# A minibinder interface on endoribonuclease YbeY

The target is endoribonuclease YbeY from a Verrucomicrobiota bacterium: MQVQVLNRQRKHRIAAQDLARFGIDLLPRVREIARTGELPEQILVALVSDRKISAIHKQFMNLACPTDVVTFQHGEIIISVDTAARQASEYGTSLLHELRLYIAHGLLHLAGYDDHSKEGFQEMCALQEAFARDRPKLPRDK

The starting design is an 87-residue minibinder: SPLVKVLSDDELEALVEKYEPEIVKAIRKGLEANGGEPNMGELLKNFRKVLGQIPELSPEIVINLRSFVFFSEDESVQNRLIELARQ

Predicted complex (target, then binder):
């Protein structure tokens, strides 16, 4: 088993199947560069609200949390869609693109990368952008 | 491999009711692992471990249940199950 994306918020319309495909396709590439032993066999991406990610952070202390994404080493990646939507608006990108960046970020954390240092941050940013970048392919009017 | 089907909230509520003793056991183990206090990492770990050993529950169903219990906007199910686990 690989990556599942489960939408637990209702404010934003989400292409969860597209995100799941992205995560599944990305996983072998992340595994090749992993700095830890093994990645979890099953990875859950849970799409939540700002309220919910804040409650998880506050209620269940001892989380090492960046503001936008919470990861648990057994294979849970928790993403606030509200935050991703604000960043898409701020940067002039799409919500789908920002959610792809967050999935890539979570997978890299599971693979043993961290962004606490300047070098680590720059490295993760470069990898995330490379993984999320859309390459030319068939038209998208479907 | 095919993408896993997402279960409806009604289906998940029925499964929570059906497997409540096992879910409460899993949550109790997670609480005990952290001195009686909730820690999401320990709750998720023990949920996966306990429910993953139930033959009738496929891995896909366990993932859906884990998401429903711990990551739903409506926390009433989560809070009720934690309360039961503390009794």
């Amino acid at each position: 088993m690989q990556v599942q994306v489960l939408n637990r918020q209702r404010k934003h319309r989400i292409a969860a199947q597209d995100l799941a495909r992205f995560g599944i396709d990305l996983l072998p590439r992340v595994r090749e560069i992993a700095r830890t032993g093994e990645l979890p066999e099953q990875i859950l991406v849970a799409l939540v609200s700002d309220r919910k990610i804040s409650a998880i952070h506050k209620q269940f202390m001892n989380l090492a949390c960046p503001t936008d994404v919470v990861t648990f080493q057994h294979g849970e990646i928790i993403i606030s869609v509200d935050t991703a939507a604000r960043q898409a608006s701020e940067y002039g990108t799409s919500l789908l693109h920002e959610l792809r960046l967050y999935i890539a970020h979570g997978l890299l954390h599971l693979a043993g990368y961290d962004d606490h240092s300047k070098e680590g941050f720059q490295e993760m940013c470069a990898l995330q952008e490379a993984f999320a970048r859309d390459r030319p392919k068939l038209p998208r009017d479907k | 491999s095919p993408l896993v089907k997402v279960l409806s909230d009604d289906e998940l509520e029925a499964l929570v009711e059906k497997y409540e003793p096992e879910i409460v056991k899993a949550i109790r183990k997670g609480l005990e692992a952290n001195g009686g206090e909730p820690n999401m990492g320990e709750l998720l770990k023990n949920f996966r471990k306990v429910l993953g050993q139930i033959p009738e529950l496929s891995p896909e169903i366990v993932i859906n249940l884990r998401s429903f219990v711990f990551f739903s906007e409506d926390e009433s199910v989560q809070n009720r199950l934690i309360e039961l686990a503390r009794q």

The site is a sheet flanked by helices. The target's Leu6, Leu44, Ala46, Ile56, Phe60, Phe72 and Ile78 offer nonpolar surface to the binder's helices 2 and 3 and the loop that follows. The target's Arg8, Arg51 and Lys52 form a basic edge, while its Gln4 and Gln17 meet the binder's N-terminal segment.

All structures and effects described here come from computation, and none has been measured. Every mutation is in the binder, and each mutant is built on and compared with the baseline, the best design up to that point.

## The helices and the rim of the site

With asparagine 64 to isoleucine and glutamine 78 to tyrosine, the interface is predicted to become much weaker. Originally, Asn64 in helix 3 grazes the target's Gln4 and Leu6, and Gln78 in helix 4 lies just within reach of its Lys52, Gln59 and Phe60. The mutant cannot be placed reliably on the target, so there are no new contacts to interpret, and either mutation could be responsible.

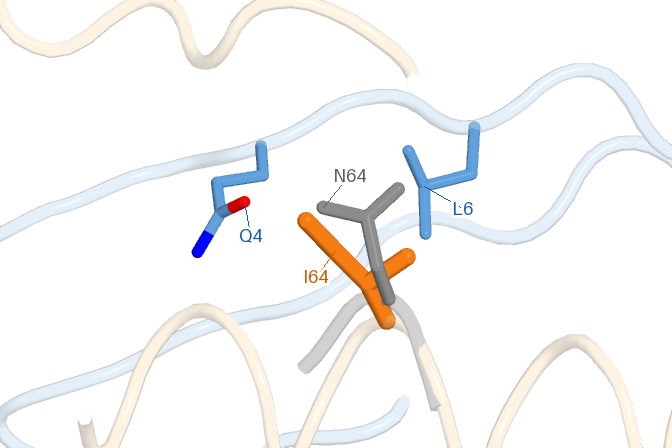
Asparagine 64 to isoleucine near target Gln4 and Leu6, with the old side chain gray, the new one orange and target residues blue. The close-ups each come from a single predicted structure, whose polar contacts are dashed; the discussion ignores those that don't recur across predictions.

Predicted affinity after aspartate 9 to alanine and lysine 45 to tryptophan stands far below the baseline's. Ala9 in helix 1 gives up a salt bridge to target Arg8, while Trp45 in helix 2 rests on target His74 as the lysine does. The binder gains some N-terminal packing but loses the contacts of Val6 with target Leu6 and of Ile63 with target Gln4 and Gln42. The missing charge and the bulky ring may both contribute.

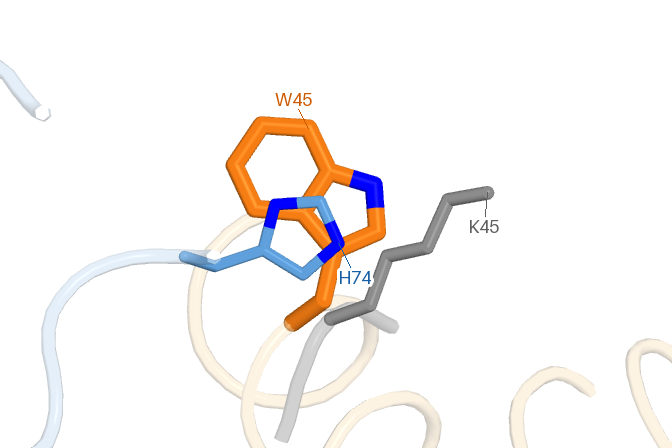
Lysine 45 to tryptophan beside target His74.

Given glycine 41 to isoleucine and arginine 48 to histidine, the mutant is expected to fall far short of the baseline. Both original residues sit in helix 2, Gly41 skirting target Phe72 and Arg48 skirting target Gln42 and His74. No dependable bound structure emerges. Isoleucine may crowd a space that glycine leaves open, or histidine may lack arginine's reach and charge.

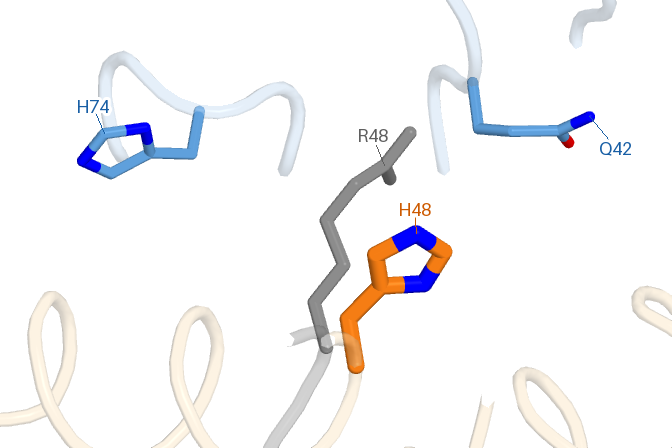
Arginine 48 to histidine near target Gln42 and His74.

The isoleucine 82 to phenylalanine mutant is modelled as roughly equivalent to the baseline. Ile82 in helix 4 has no persistent partner, whereas the phenylalanine reaches target Phe60. The binder's Pro38, Met40 and Leu43 already cover that ring, which may be why further packing adds little. The mutation is not retained.

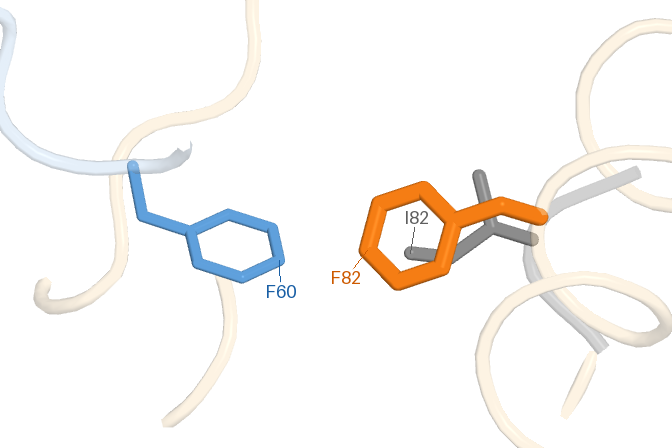
Isoleucine 82 to phenylalanine beside target Phe60.

In the presence of valine 4 to proline and proline 38 to arginine, predicted binding appears essentially unaffected. Pro4 keeps the valine's contact with target Gln4 and adds Ile24, while the binder's Leu3 and Asn64 gain packing on target Arg21 and Leu6, respectively. In the loop before helix 2, however, Arg38 gives up target Phe60 and only brushes Gln59. Gains and losses may cancel, and the baseline stays.

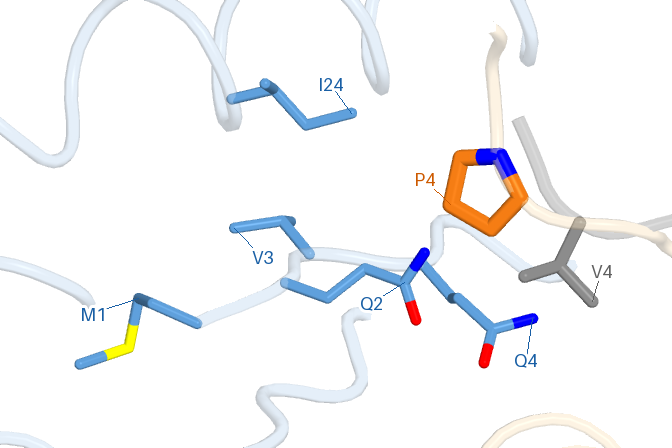
Valine 4 to proline among target Met1, Gln2, Val3, Gln4 and Ile24.

## The basic edge and its neighbours

Under serine 72 to leucine and glutamine 78 to leucine, the modelled interface becomes far weaker. Position 72, in the loop after helix 3, keeps its backbone hydrogen bond to target Lys52, and Leu78 loses the glutamine's marginal contacts. These small differences do not explain the drop, although both mutations put nonpolar groups near a charged surface.

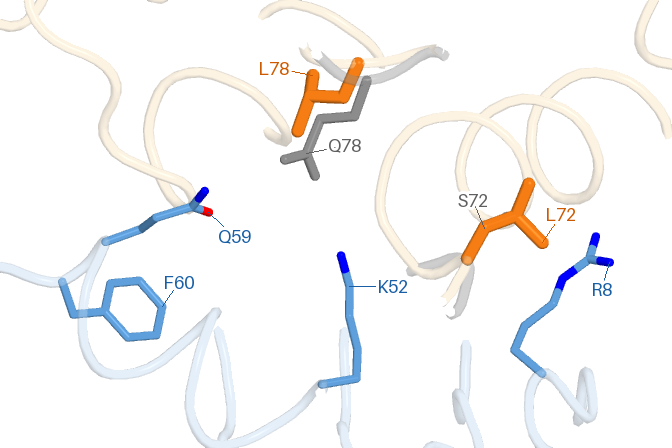
Serine 72 to leucine and glutamine 78 to leucine, with target Arg8, Lys52, Gln59 and Phe60.

After aspartate 9 to serine and phenylalanine 68 to tyrosine, computed affinity lies below the baseline's. Ser9 cannot replace the salt bridge to target Arg8, and the helix 3 ring at position 68 hardly reaches that arginine with or without a hydroxyl. Loss of the charge pair is the likelier cause, though it is not isolated.

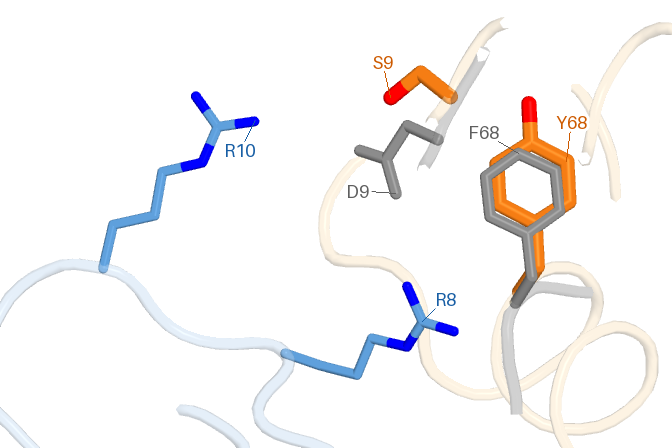
Aspartate 9 to serine and phenylalanine 68 to tyrosine near target Arg8 and Arg10.

With leucine 3 to phenylalanine and serine 72 to isoleucine, the mutant is expected to trail the baseline by a wide margin. Phe3 extends the leucine's contact with target Gln17 to Ala20 and Arg21. Ile72 keeps the backbone bond to target Lys52 and also presses against Arg8. More contact thus need not help. Both mutants with a bulky aliphatic residue at 72 fare badly, hinting at a preference for serine, but each carries a second mutation.

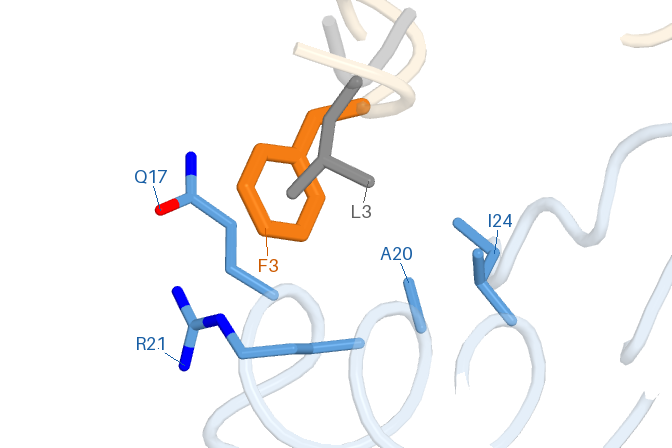
Leucine 3 to phenylalanine beside target Gln17, Ala20, Arg21 and Ile24.

The glutamate 73 to aspartate mutant behaves in the prediction much like the baseline. The shorter loop residue keeps a hydrogen bond to target Ser49 but loses both the salt bridge and the backbone bond to Arg51, and the binder's Ser72 loses its bond to target Lys52. Retaining a negative charge near this basic edge may matter more than the exact pairing. Glu73 remains in the baseline.

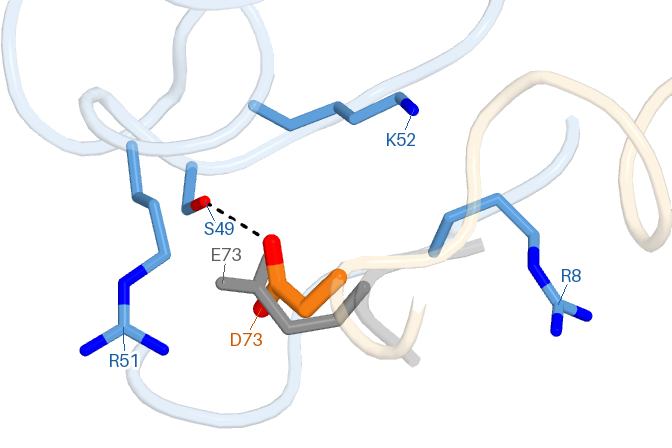
Glutamate 73 to aspartate among target Arg8, Ser49, Arg51 and Lys52.

When valine 6 to threonine accompanies aspartate 9 to alanine, predicted binding appears diminished. Threonine exchanges a methyl group for a hydroxyl and loosens the packing on target Leu6, while Ala9 again forfeits the salt bridge to target Arg8. All three mutants lacking Asp9 rank lower, which suggests, without proving, that its charge is useful.

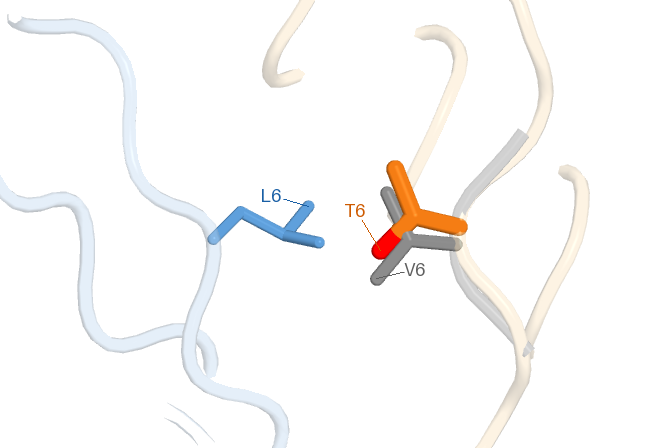
Valine 6 to threonine beside target Leu6.

## Helix 3 and the flanking loops

Under leucine 3 to valine and asparagine 64 to glutamine, the interface is predicted to become stronger, and this mutant becomes the baseline. Val3 lies against target Ala20 and Arg21 instead of Gln17. Gln64, one methylene longer than asparagine, turns two glancing contacts into a hydrogen bond with target Gln4 and packing on Leu6. The binder's Pro2 and Glu60 gain backbone hydrogen bonds to target Gln2 and Gln4, respectively, and Val4 meets target Gln2, although Ile63 leaves target Gln4. Glutamine's reach is a plausible explanation, but the two mutations cannot be separated here.

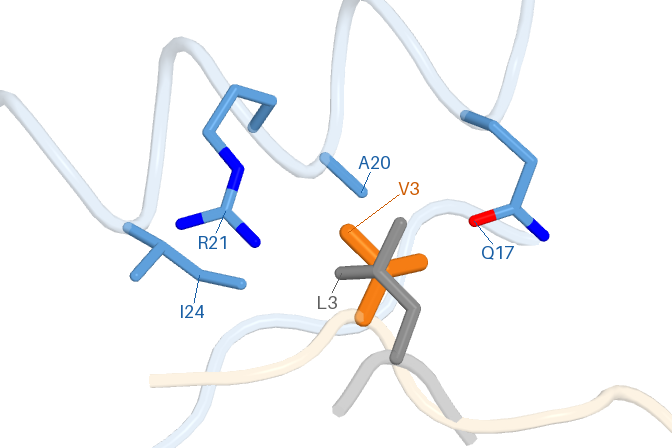
Leucine 3 to valine beside target Gln17, Ala20, Arg21 and Ile24.

Modelled affinity after phenylalanine 70 to glutamate falls far below that of the new baseline. At this helix 3 position, the backbone hydrogen bond to target Lys52 fades to a slight contact. The binder's Leu44 also loses target Phe72, and its Arg48 and Pro2 lose contacts too, outweighing in number the packing gained elsewhere. Although an acid might seem suited to a nearby lysine, the ring may be needed to hold this part of the binder in shape.

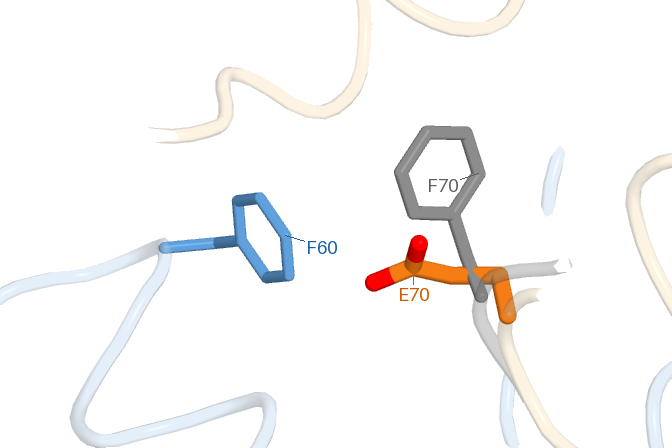
Phenylalanine 70 to glutamate, with target Phe60.

Given serine 1 to glycine and phenylalanine 71 to tyrosine, the mutant is expected to bind less well than the baseline. Gly1 loses a backbone hydrogen bond to target Arg21. In the loop after helix 3, Tyr71 keeps the phenylalanine's packing on target Leu44, Ala46, Ile56 and Ile78, adds Arg8 and hydrogen-bonds to Glu76. Nearby contacts rearrange, with the binder's Ser67 leaving target Leu44. The hydroxyl may fit poorly in this largely nonpolar pocket, or the more flexible terminus may be costly.

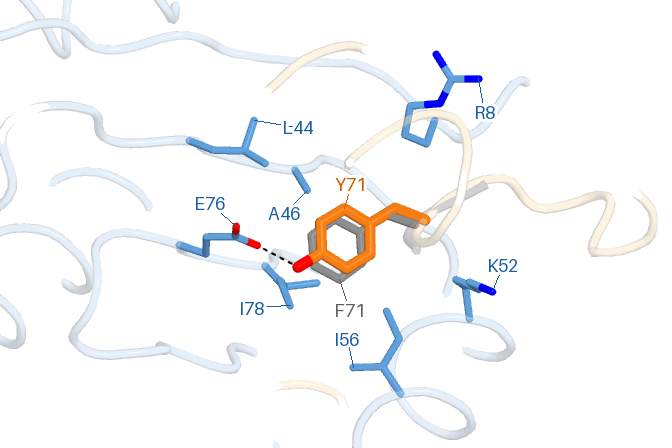
Phenylalanine 71 to tyrosine among target Arg8, Leu44, Ala46, Lys52, Ile56, Glu76 and Ile78.

The glutamine 64 to isoleucine mutant is modelled as a severely compromised binder. As with the earlier Ile64 mutant, no credible complex is obtained, and this time the mutation acts alone. Isoleucine cannot hydrogen-bond to target Gln4 through its side chain, and its branching close to the backbone may fit badly where both asparagine and glutamine are accommodated.

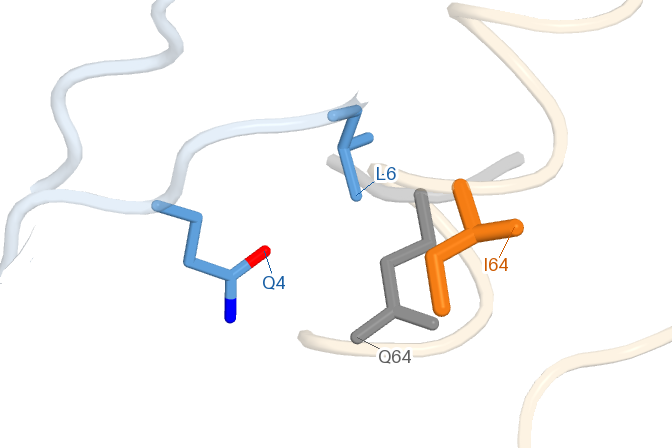
Glutamine 64 to isoleucine near target Gln4 and Leu6.

In the presence of valine 3 to leucine and glutamate 75 to aspartate, predicted binding appears enhanced, and both are carried forward. The restored Leu3 spans target Gln17, Ala20 and Arg21, one more partner than valine has. Asp75 in helix 4 preserves the glutamate's salt bridges to target Arg51 and Lys52. The gain could reflect fuller packing, a less flexible acid, or both.

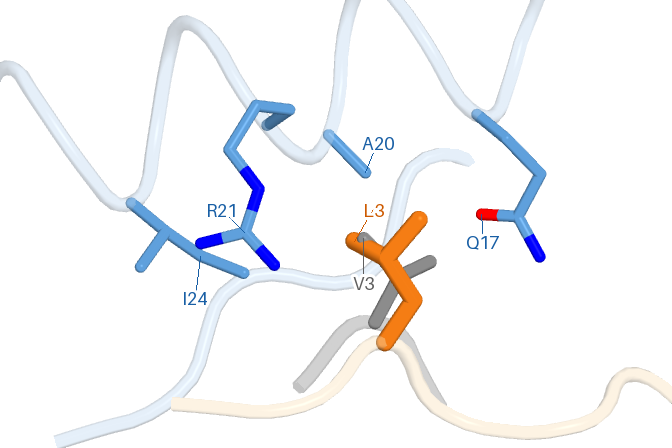
Valine 3 to leucine beside target Gln17, Ala20, Arg21 and Ile24.

Under arginine 66 to leucine, the computed interface becomes stronger, giving a new baseline. This helix 3 mutation removes a salt bridge to target Glu76, and the leucine only skims that residue and target Leu44. Meanwhile, the binder's Arg48 gains hydrogen bonds to the backbone of target Gln42, His74 and Gly75. Removing one arginine may let the other settle into a better position, so the benefit is probably indirect.

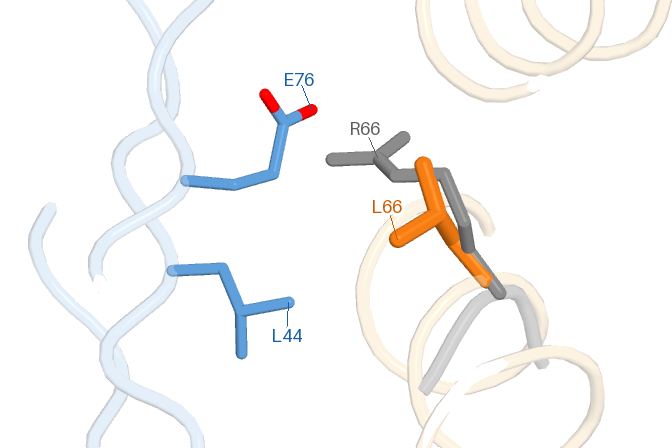
Arginine 66 to leucine near target Leu44 and Glu76.

Predicted affinity after phenylalanine 70 to tyrosine is about level with the baseline's, and Phe70 is kept. The backbone hydrogen bond to target Lys52 survives. Set beside the glutamate result, this suggests that position 70 needs an aromatic or similarly bulky group but tolerates a hydroxyl.

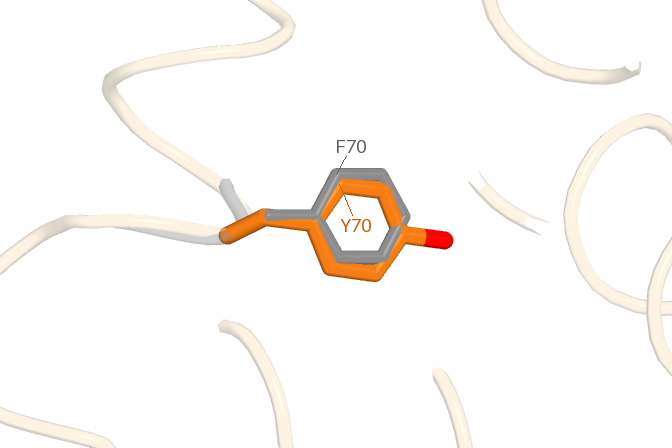
Phenylalanine 70 to tyrosine, with no target residue close enough to be drawn.

## What the target asks of a binder

The best design differs from the start at Gln64, Leu66 and Asp75. It has a confidently modelled interface and is predicted to bind far better: SPLVKVLSDDELEALVEKYEPEIVKAIRKGLEANGGEPNMGELLKNFRKVLGQIPELSPEIVIQLLSFVFFSEDDSVQNRLIELARQ

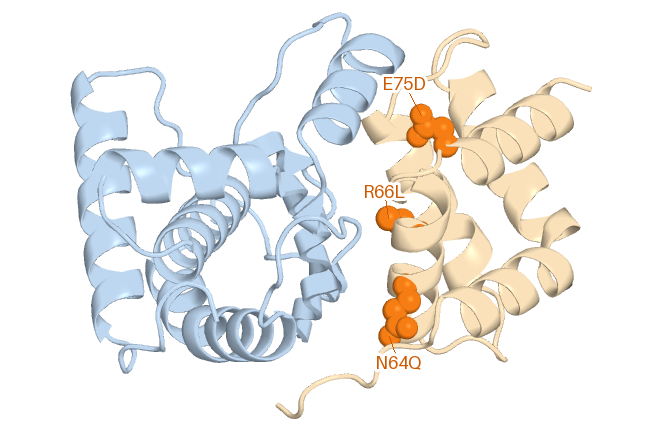
The final complex, with the target pale blue, the binder pale orange and side chains that differ from the start as orange spheres.

The predictions favor a nonpolar centre. The binder's Phe71 fills the pocket formed by target Leu44, Ala46, Ile56 and Ile78, with an aromatic neighbour at position 70. Its Met40, Leu43 and Leu44 together cover target Phe60 and Phe72, while its Val6, Ile63 and Ser67 lie over target Leu6 and Leu44. At the N-terminus, Leu3 suits the surface of target Gln17, Ala20 and Arg21.

Around this centre, the favored polar contacts are Gln64 with target Gln4, and Arg48 with the target's backbone and Glu76, alongside leucine rather than arginine at 66. Acids at binder positions 9, 73 and 75 complement target Arg8, Arg10, Arg51 and Lys52.

The clearest things to avoid are isoleucine at 64 and glutamate at 70. Paired mutations also caution, less conclusively, against neutralizing Asp9, adding a hydroxyl at 6 or 71, and placing bulky hydrophobic residues at 41, 45, 72 or 78.